The starting design was a 118-residue nanobody modelled against an Ig-like C2-type domain of the human cell adhesion molecule CEACAM5. It sat against the target's strands and neighbouring loops, using its framework as well as all three CDRs. Every structure and binding outcome here was computed, not measured.

Target: PTISPSYTYYRPGVNLSLSCHAASNPPAQYSWLIDGNIQQHTQELFISNITEKNSGLYTCQANNSASGHSRTTVKTIT

Starting design: QVQLVESGGGLVQAGGSLRLSCAASGSSYSLNNVGWYRQAPGKQRDFLAVIDGEDITNYADSVKGRFTISRDNAKNTAYLQMNSLKVEDTAVYYCAADLEVEDSELYWGQGTQVTVSS

Structure prediction before any mutation:
Amino acid sequence: PTISPSYTYYRPGVNLSLSCHAASNPPAQYSWLIDGNIQQHTQELFISNITEKNSGLYTCQANNSASGHSRTTVKTIT
Amino acid sequence: QVQLVESGGGLVQAGGSLRLSCAASGSSYSLNNVGWYRQAPGKQRDFLAVIDGEDITNYADSVKGRFTISRDNAKNTAYLQMNSLKVEDTAVYYCAADLEVEDSELYWGQGTQVTVSS
Repeated sequence: PTISPSYTYYRPGVNLSLSCHAASNPPAQYSWLIDGNIQQHTQELFISNITEKNSGLYTCQANNSASGHSRTTVKTIT
Repeated sequence: QVQLVESGGGLVQAGGSLRLSCAASGSSYSLNNVGWYRQAPGKQRDFLAVIDGEDITNYADSVKGRFTISRDNAKNTAYLQMNSLKVEDTAVYYCAADLEVEDSELYWGQGTQVTVSS
């Protein structure tokens, strides 16, 4: 899967909006993890008013009945 | 099948230093993004430091200036150098990483205990 947007650095106080896209048939079921902790089971991840505590490893999992695929990115709030 | 293995933990006096290592076994692919975390008993797991595939680093404020994350690509190993250790740094330390391969999972180590005595 591919995570959008790809840029890493964010300023504190803005909103973080990520989307995950996987070519899959049947369509994938998506999950977001931050630092290994499941956040939500959606294609989009939204966090408002971010702080430096939101820095970390962001993983999208895209699963269907036959397979699981993942992508991890770093997001750094400075 | 892929496993991350932490090493270098142990008992150290306050003010001392330790270097933790994180290596992948069961894979020929290089480590990509690497993060270090810790969890003290009864507490949530805390983010400490991250190094991305371009060797750009970021640190939690609580360890900035005392801890340094790095990697040695020839050994396919990431490190956490911990200096000026405090009793409050006592925890199990974990590394997490994905690999330089399409669709890599995020892998976690089993953890290594660090105990800082006064």

Residues are numbered sequentially along each chain, not by an antibody scheme. In CDR1, the binder's Asn33 hydrogen-bonded to the backbone of target Thr72. CDR2 lay over target Tyr9, Leu57, Val74 and Thr76, while CDR3 reached target His69 and Thr72. The framework's Tyr37, Arg45 and Trp108 gathered around the target's stretch from Asp35 to Asn37.

The first design carried Asn58His, at a CDR2 residue that had rested against target Thr76. It was predicted to be a stronger binder than the starting design. Histidine kept that contact and also packed against and hydrogen-bonded to target Glu52 and Ser55. Its larger polar ring probably reached partners that the amide had missed. This became the best design so far, and the next substitutions were made on it.

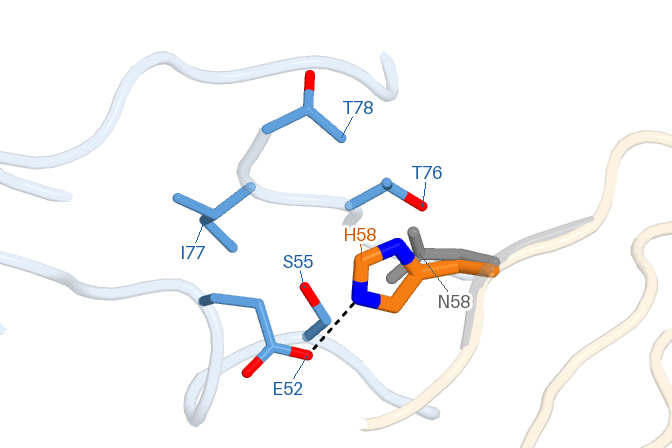
Asn58His beside target Glu52, Ser55 and Thr76, with the old side chain in gray, the new one in orange and target residues in blue. The close-ups each come from a single predicted structure, whose polar contacts are dashed; the text follows the consensus of the predictions, so the two can differ.

Ile56Thr changed the CDR2 residue that leaned on target Tyr9. Following this substitution, the modelled complex was far less stable. Threonine held no consistent contact and the pose shifted: binder Asn33 traded target Thr72 and Val74 for Thr76, and binder Arg45 lost its hydrogen bond to target Asn37. Isoleucine's hydrophobic bulk against the aromatic ring may have helped fix the nanobody's orientation.

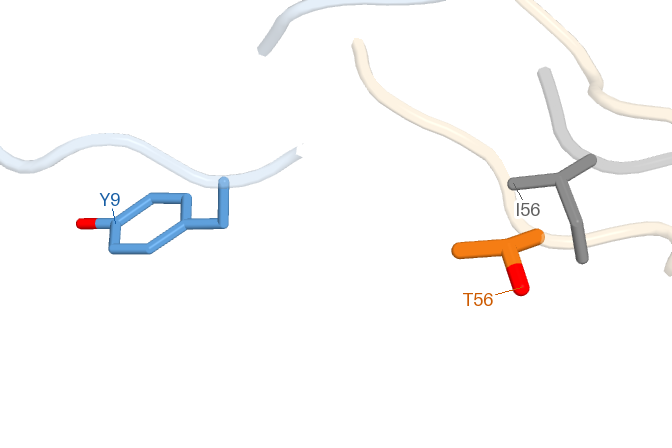
Ile56Thr with target Tyr9.

Ser104Tyr enlarged a CDR3 residue that only grazed target Ser70 and Arg71. The complex was predicted to be looser than with the best design so far. Tyrosine packed against Arg71, and backbone hydrogen bonds formed with target Thr72. Binder Asp52 and His58 also gained hydrogen bonds, but binder Asn33 lost its own to Thr72. The added contacts apparently did not make up for rearranging the existing ones.

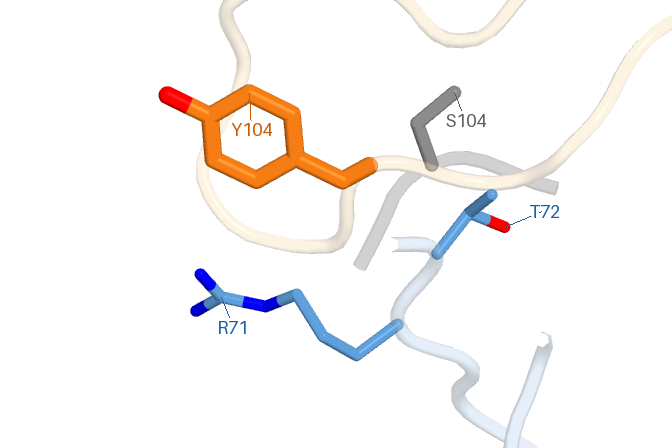
Ser104Tyr with target Arg71 and Thr72.

Asp98Gly removed a CDR3 side chain that lay against target Thr72. The computed interface was far worse. Glycine made no lasting contact, so the aspartate may have been needed to touch the target, to shape its own loop, or both.

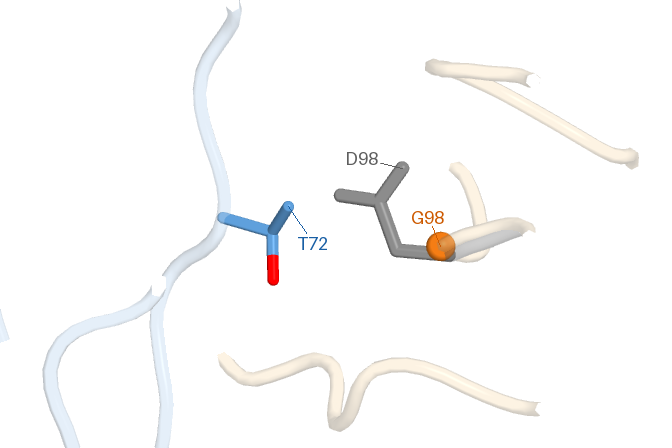
Asp98Gly with target Thr72.

Val50Leu lengthened a CDR2 side chain seated on target Leu57 and Val74. Predicted affinity decreased relative to the best design so far. Leucine kept Val74 but touched target Gly56 in place of Leu57, and the hydrogen bond from binder Asn33 to target Thr72 disappeared. Although equally nonpolar, the longer side chain probably fitted this patch less well.

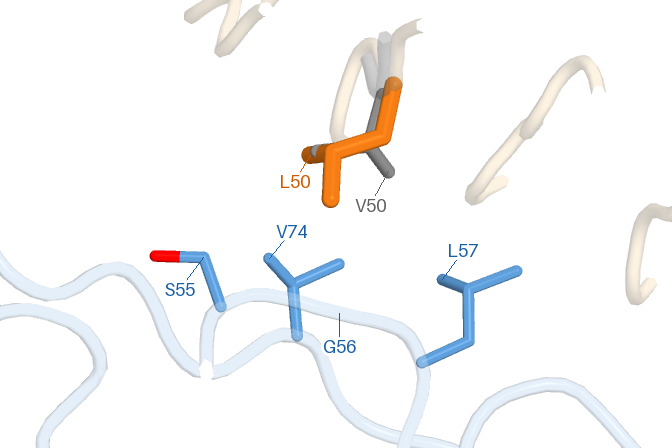
Val50Leu with target Ser55, Gly56, Leu57 and Val74.

Leu106Asp altered a CDR3 residue that packed against target Leu57. Engagement with the target was predicted to be severely impaired. No reliable pose emerged, so the new contacts could not be read. A carboxylate is costly to strip of water, and a neighbouring leucine would offer it nothing in return.

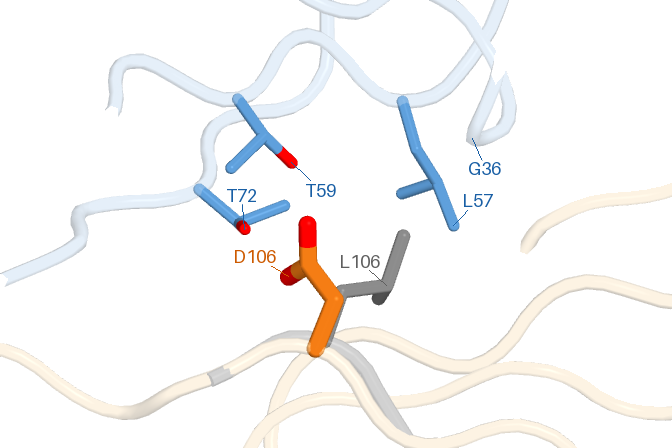
Leu106Asp laid onto the earlier design's pose, with target Gly36, Leu57, Thr59 and Thr72.

Asn33Tyr replaced the CDR1 amide that hydrogen-bonded to the backbone of target Thr72 and touched Val74. This design was predicted to be a far weaker binder. It had no dependable placement on the target, plausibly because a large ring could not reproduce asparagine's short-reach hydrogen bond.

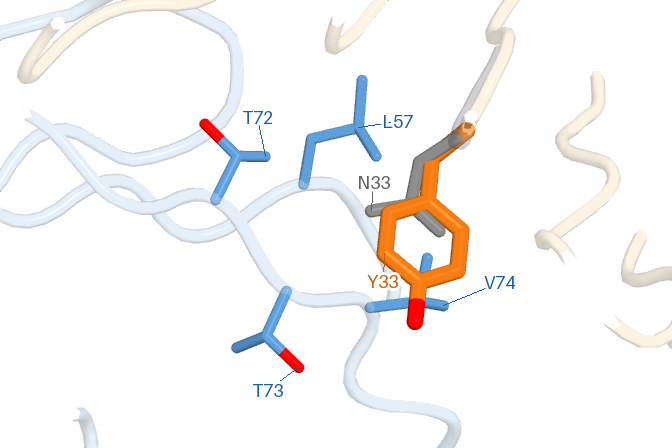
Asn33Tyr laid onto the earlier design's pose, with target Leu57, Thr72, Thr73 and Val74.

Asp98Asn returned to the CDR3 aspartate lying against target Thr72, this time keeping its shape and removing its charge. The modelled complex was much less stable. Asparagine still packed against Thr72, so the contacts did not explain the loss. Together with the glycine result, this suggested that the carboxylate itself mattered, perhaps for the conformation of CDR3.

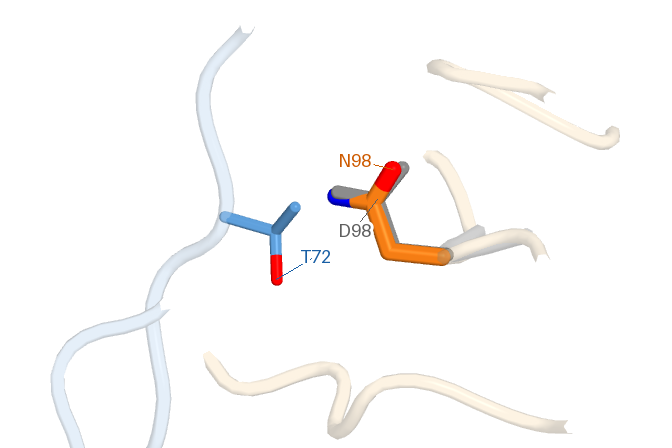
Asp98Asn with target Thr72.

Gly35Arg put a long, charged side chain at a CDR1 position that had only brushed target Leu57. The complex was expected to be far looser than with the best design so far, and no convincing pose was found. Glycine probably left room for the two surfaces to meet closely, which arginine would have obstructed.

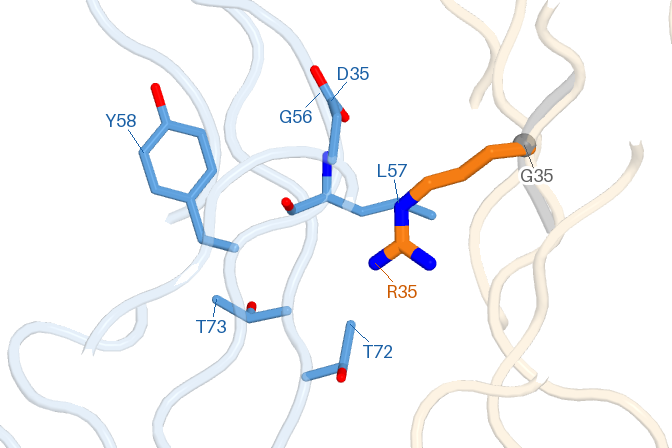
Gly35Arg laid onto the earlier design's pose, with nearby target residues including Asp35, Leu57 and Thr72.

Ser104Asp placed a negative charge on the CDR3 residue at the fringe of target Ser70 and Arg71. The predicted interface was much poorer. Yet aspartate packed against Arg71, formed a salt bridge with it, and made a backbone-to-backbone hydrogen bond with target Thr72. These contacts did not account for the result. Since tyrosine had gained the same backbone bond and also fared worse, both may have drawn CDR3 into a less favourable arrangement.

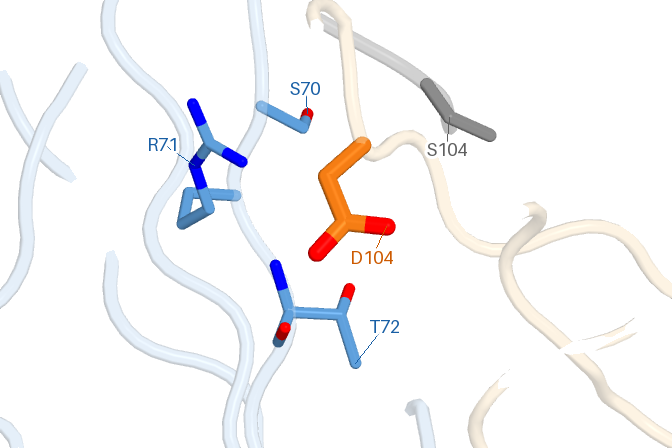
Ser104Asp with target Ser70, Arg71 and Thr72.

Tyr59Phe removed the hydroxyl from a CDR2 residue in marginal contact with target Glu52. Predicted affinity roughly matched that of the best design so far. Phenylalanine stayed just as peripheral, suggesting that the hydroxyl contributed little. The substitution was not carried forward.

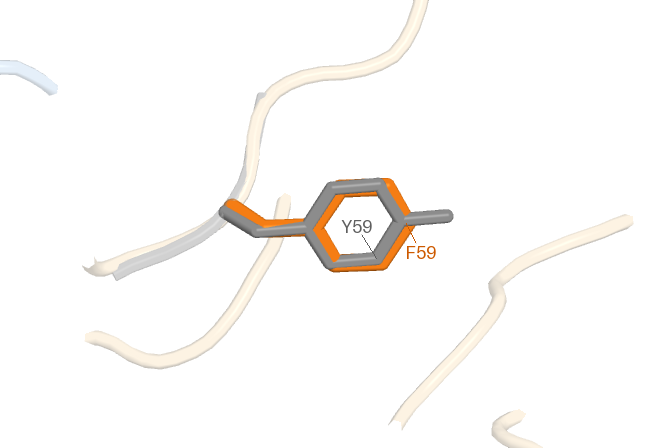
Tyr59Phe, with no target residue close enough to be drawn.

Leu106Arg brought a positive charge to the CDR3 position that sat against target Leu57. Modelled engagement was greatly impaired, and the design settled into no reliable pose. With both charges now giving that result, the likeliest reading was that this spot needed a nonpolar side chain.

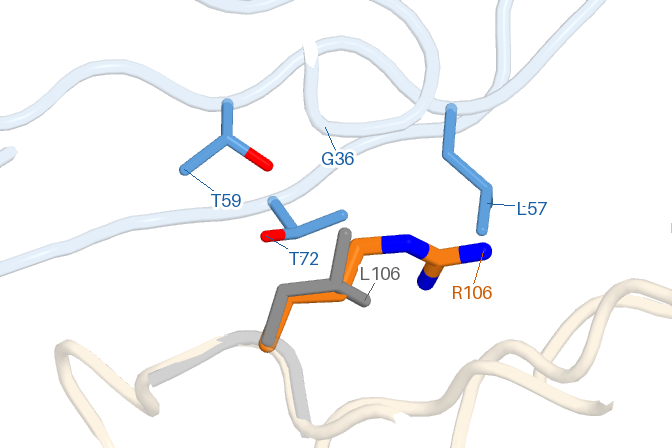
Leu106Arg laid onto the earlier design's pose, with target Gly36, Leu57, Thr59 and Thr72.

Asn33Ala trimmed the CDR1 residue that met the backbone of target Thr72 and the side of Val74. It was predicted to be a much weaker binder, and its position on the target was uncertain. Because a smaller residue fared as poorly as tyrosine, crowding could not be the whole explanation. Both lacked the amide, pointing to its hydrogen bond as a likely anchor.

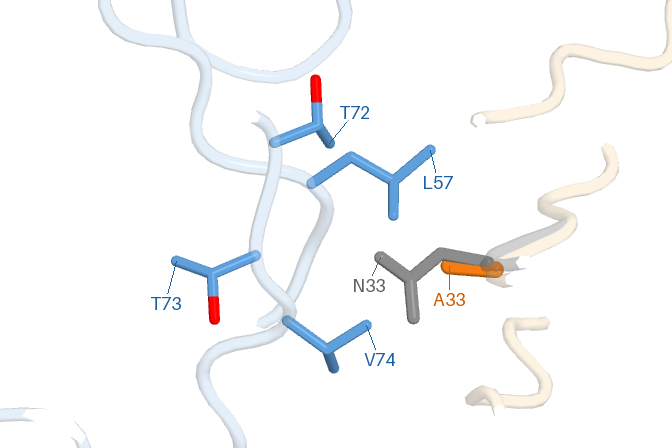
Asn33Ala laid onto the earlier design's pose, with target Leu57, Thr72, Thr73 and Val74.

Asp52Ser changed a charged CDR2 residue of the binder that packed against target Val74. Following this substitution, the complex was predicted to be more stable. Serine kept the Val74 contact, and binder Ile56 now touched target Thr8 as well as Tyr9. A small neutral residue was probably easier to accommodate beside a valine than a carboxylate, and may have let CDR2 settle closer. Asn58His+Asp52Ser became the best design so far.

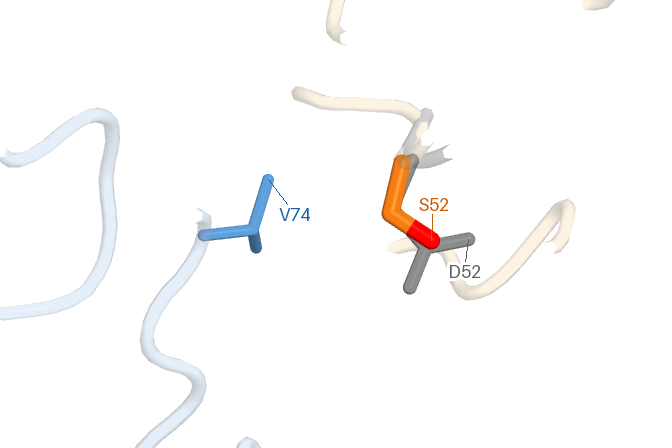
Asp52Ser with target Val74.

Val50Tyr, made on this new background, put an aromatic ring where the binder's valine met target Leu57 and Val74. The complex was predicted to be far looser, and no trustworthy pose was obtained. Leucine had already been unfavourable here, so the still larger tyrosine supported the idea of a tight size limit.

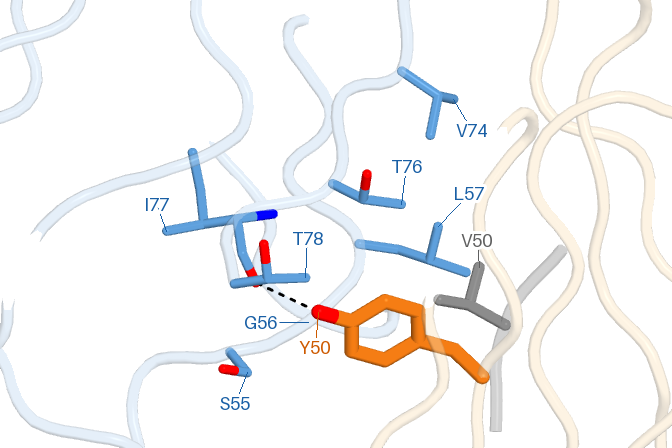
Val50Tyr laid out with nearby target residues including Gly56, Leu57, Val74 and Thr76.

His58Asn kept the binder's Ser52 but restored the original residue where histidine engaged target Glu52, Ser55 and Thr76. The computed interface was worse than that of the best design so far. Asparagine hydrogen-bonded to Ser55 and packed against Thr76, but no longer reached Glu52. Histidine was therefore favoured on both backgrounds, probably for its broader packing and its hydrogen bond to that glutamate.

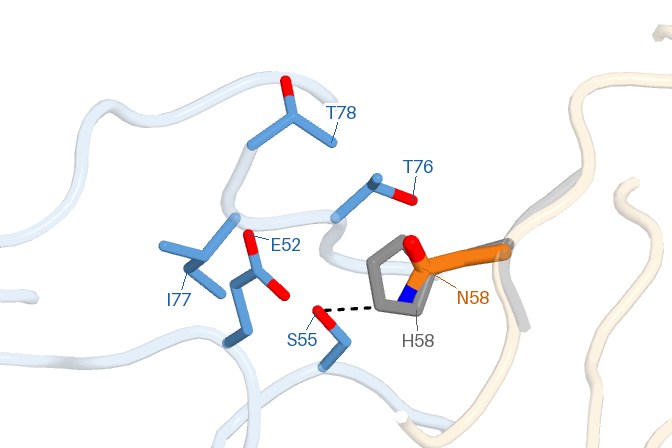
His58Asn with target Glu52, Ser55 and Thr76.

The best design overall was Asn58His+Asp52Ser. It was predicted to bind far better than the starting design, and its interface was modelled with confidence.

Final design: QVQLVESGGGLVQAGGSLRLSCAASGSSYSLNNVGWYRQAPGKQRDFLAVISGEDITHYADSVKGRFTISRDNAKNTAYLQMNSLKVEDTAVYYCAADLEVEDSELYWGQGTQVTVSS

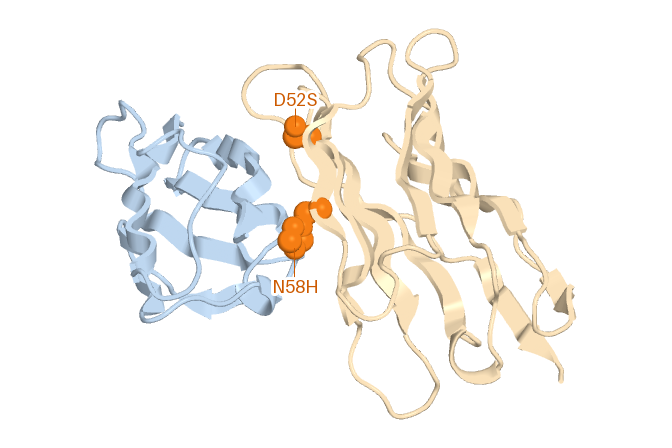
The whole final complex, with the target in pale blue, the binder in pale orange and the side chains changed by Asn58His+Asp52Ser as orange spheres.

The predictions favour a binder that covers the target's Leu57 and Val74 with closely fitting, uncharged residues: a compact valine at binder position 50, a small serine at 52, a nonpolar leucine at 106 and glycine at 35. Around this patch, they favour binder Asn33 for the backbone of target Thr72, Asp98 against that same threonine, the hydrophobic Ile56 against target Thr8 and Tyr9, and His58 spanning target Glu52, Ser55 and Thr76. The framework contacts with target Asp35 to Asn37 and the hydrogen bond from binder Asp103 to target His69 persisted in the final design, though those binder residues were never varied.

On the binder, the predictions argue against charge at 106, added bulk at 35 or 50, a smaller polar residue at 56, and losing the amide at 33 or the carboxylate at 98. They also favour leaving Ser104 small, since neither extra packing nor a salt bridge with target Arg71 improved the modelled complex.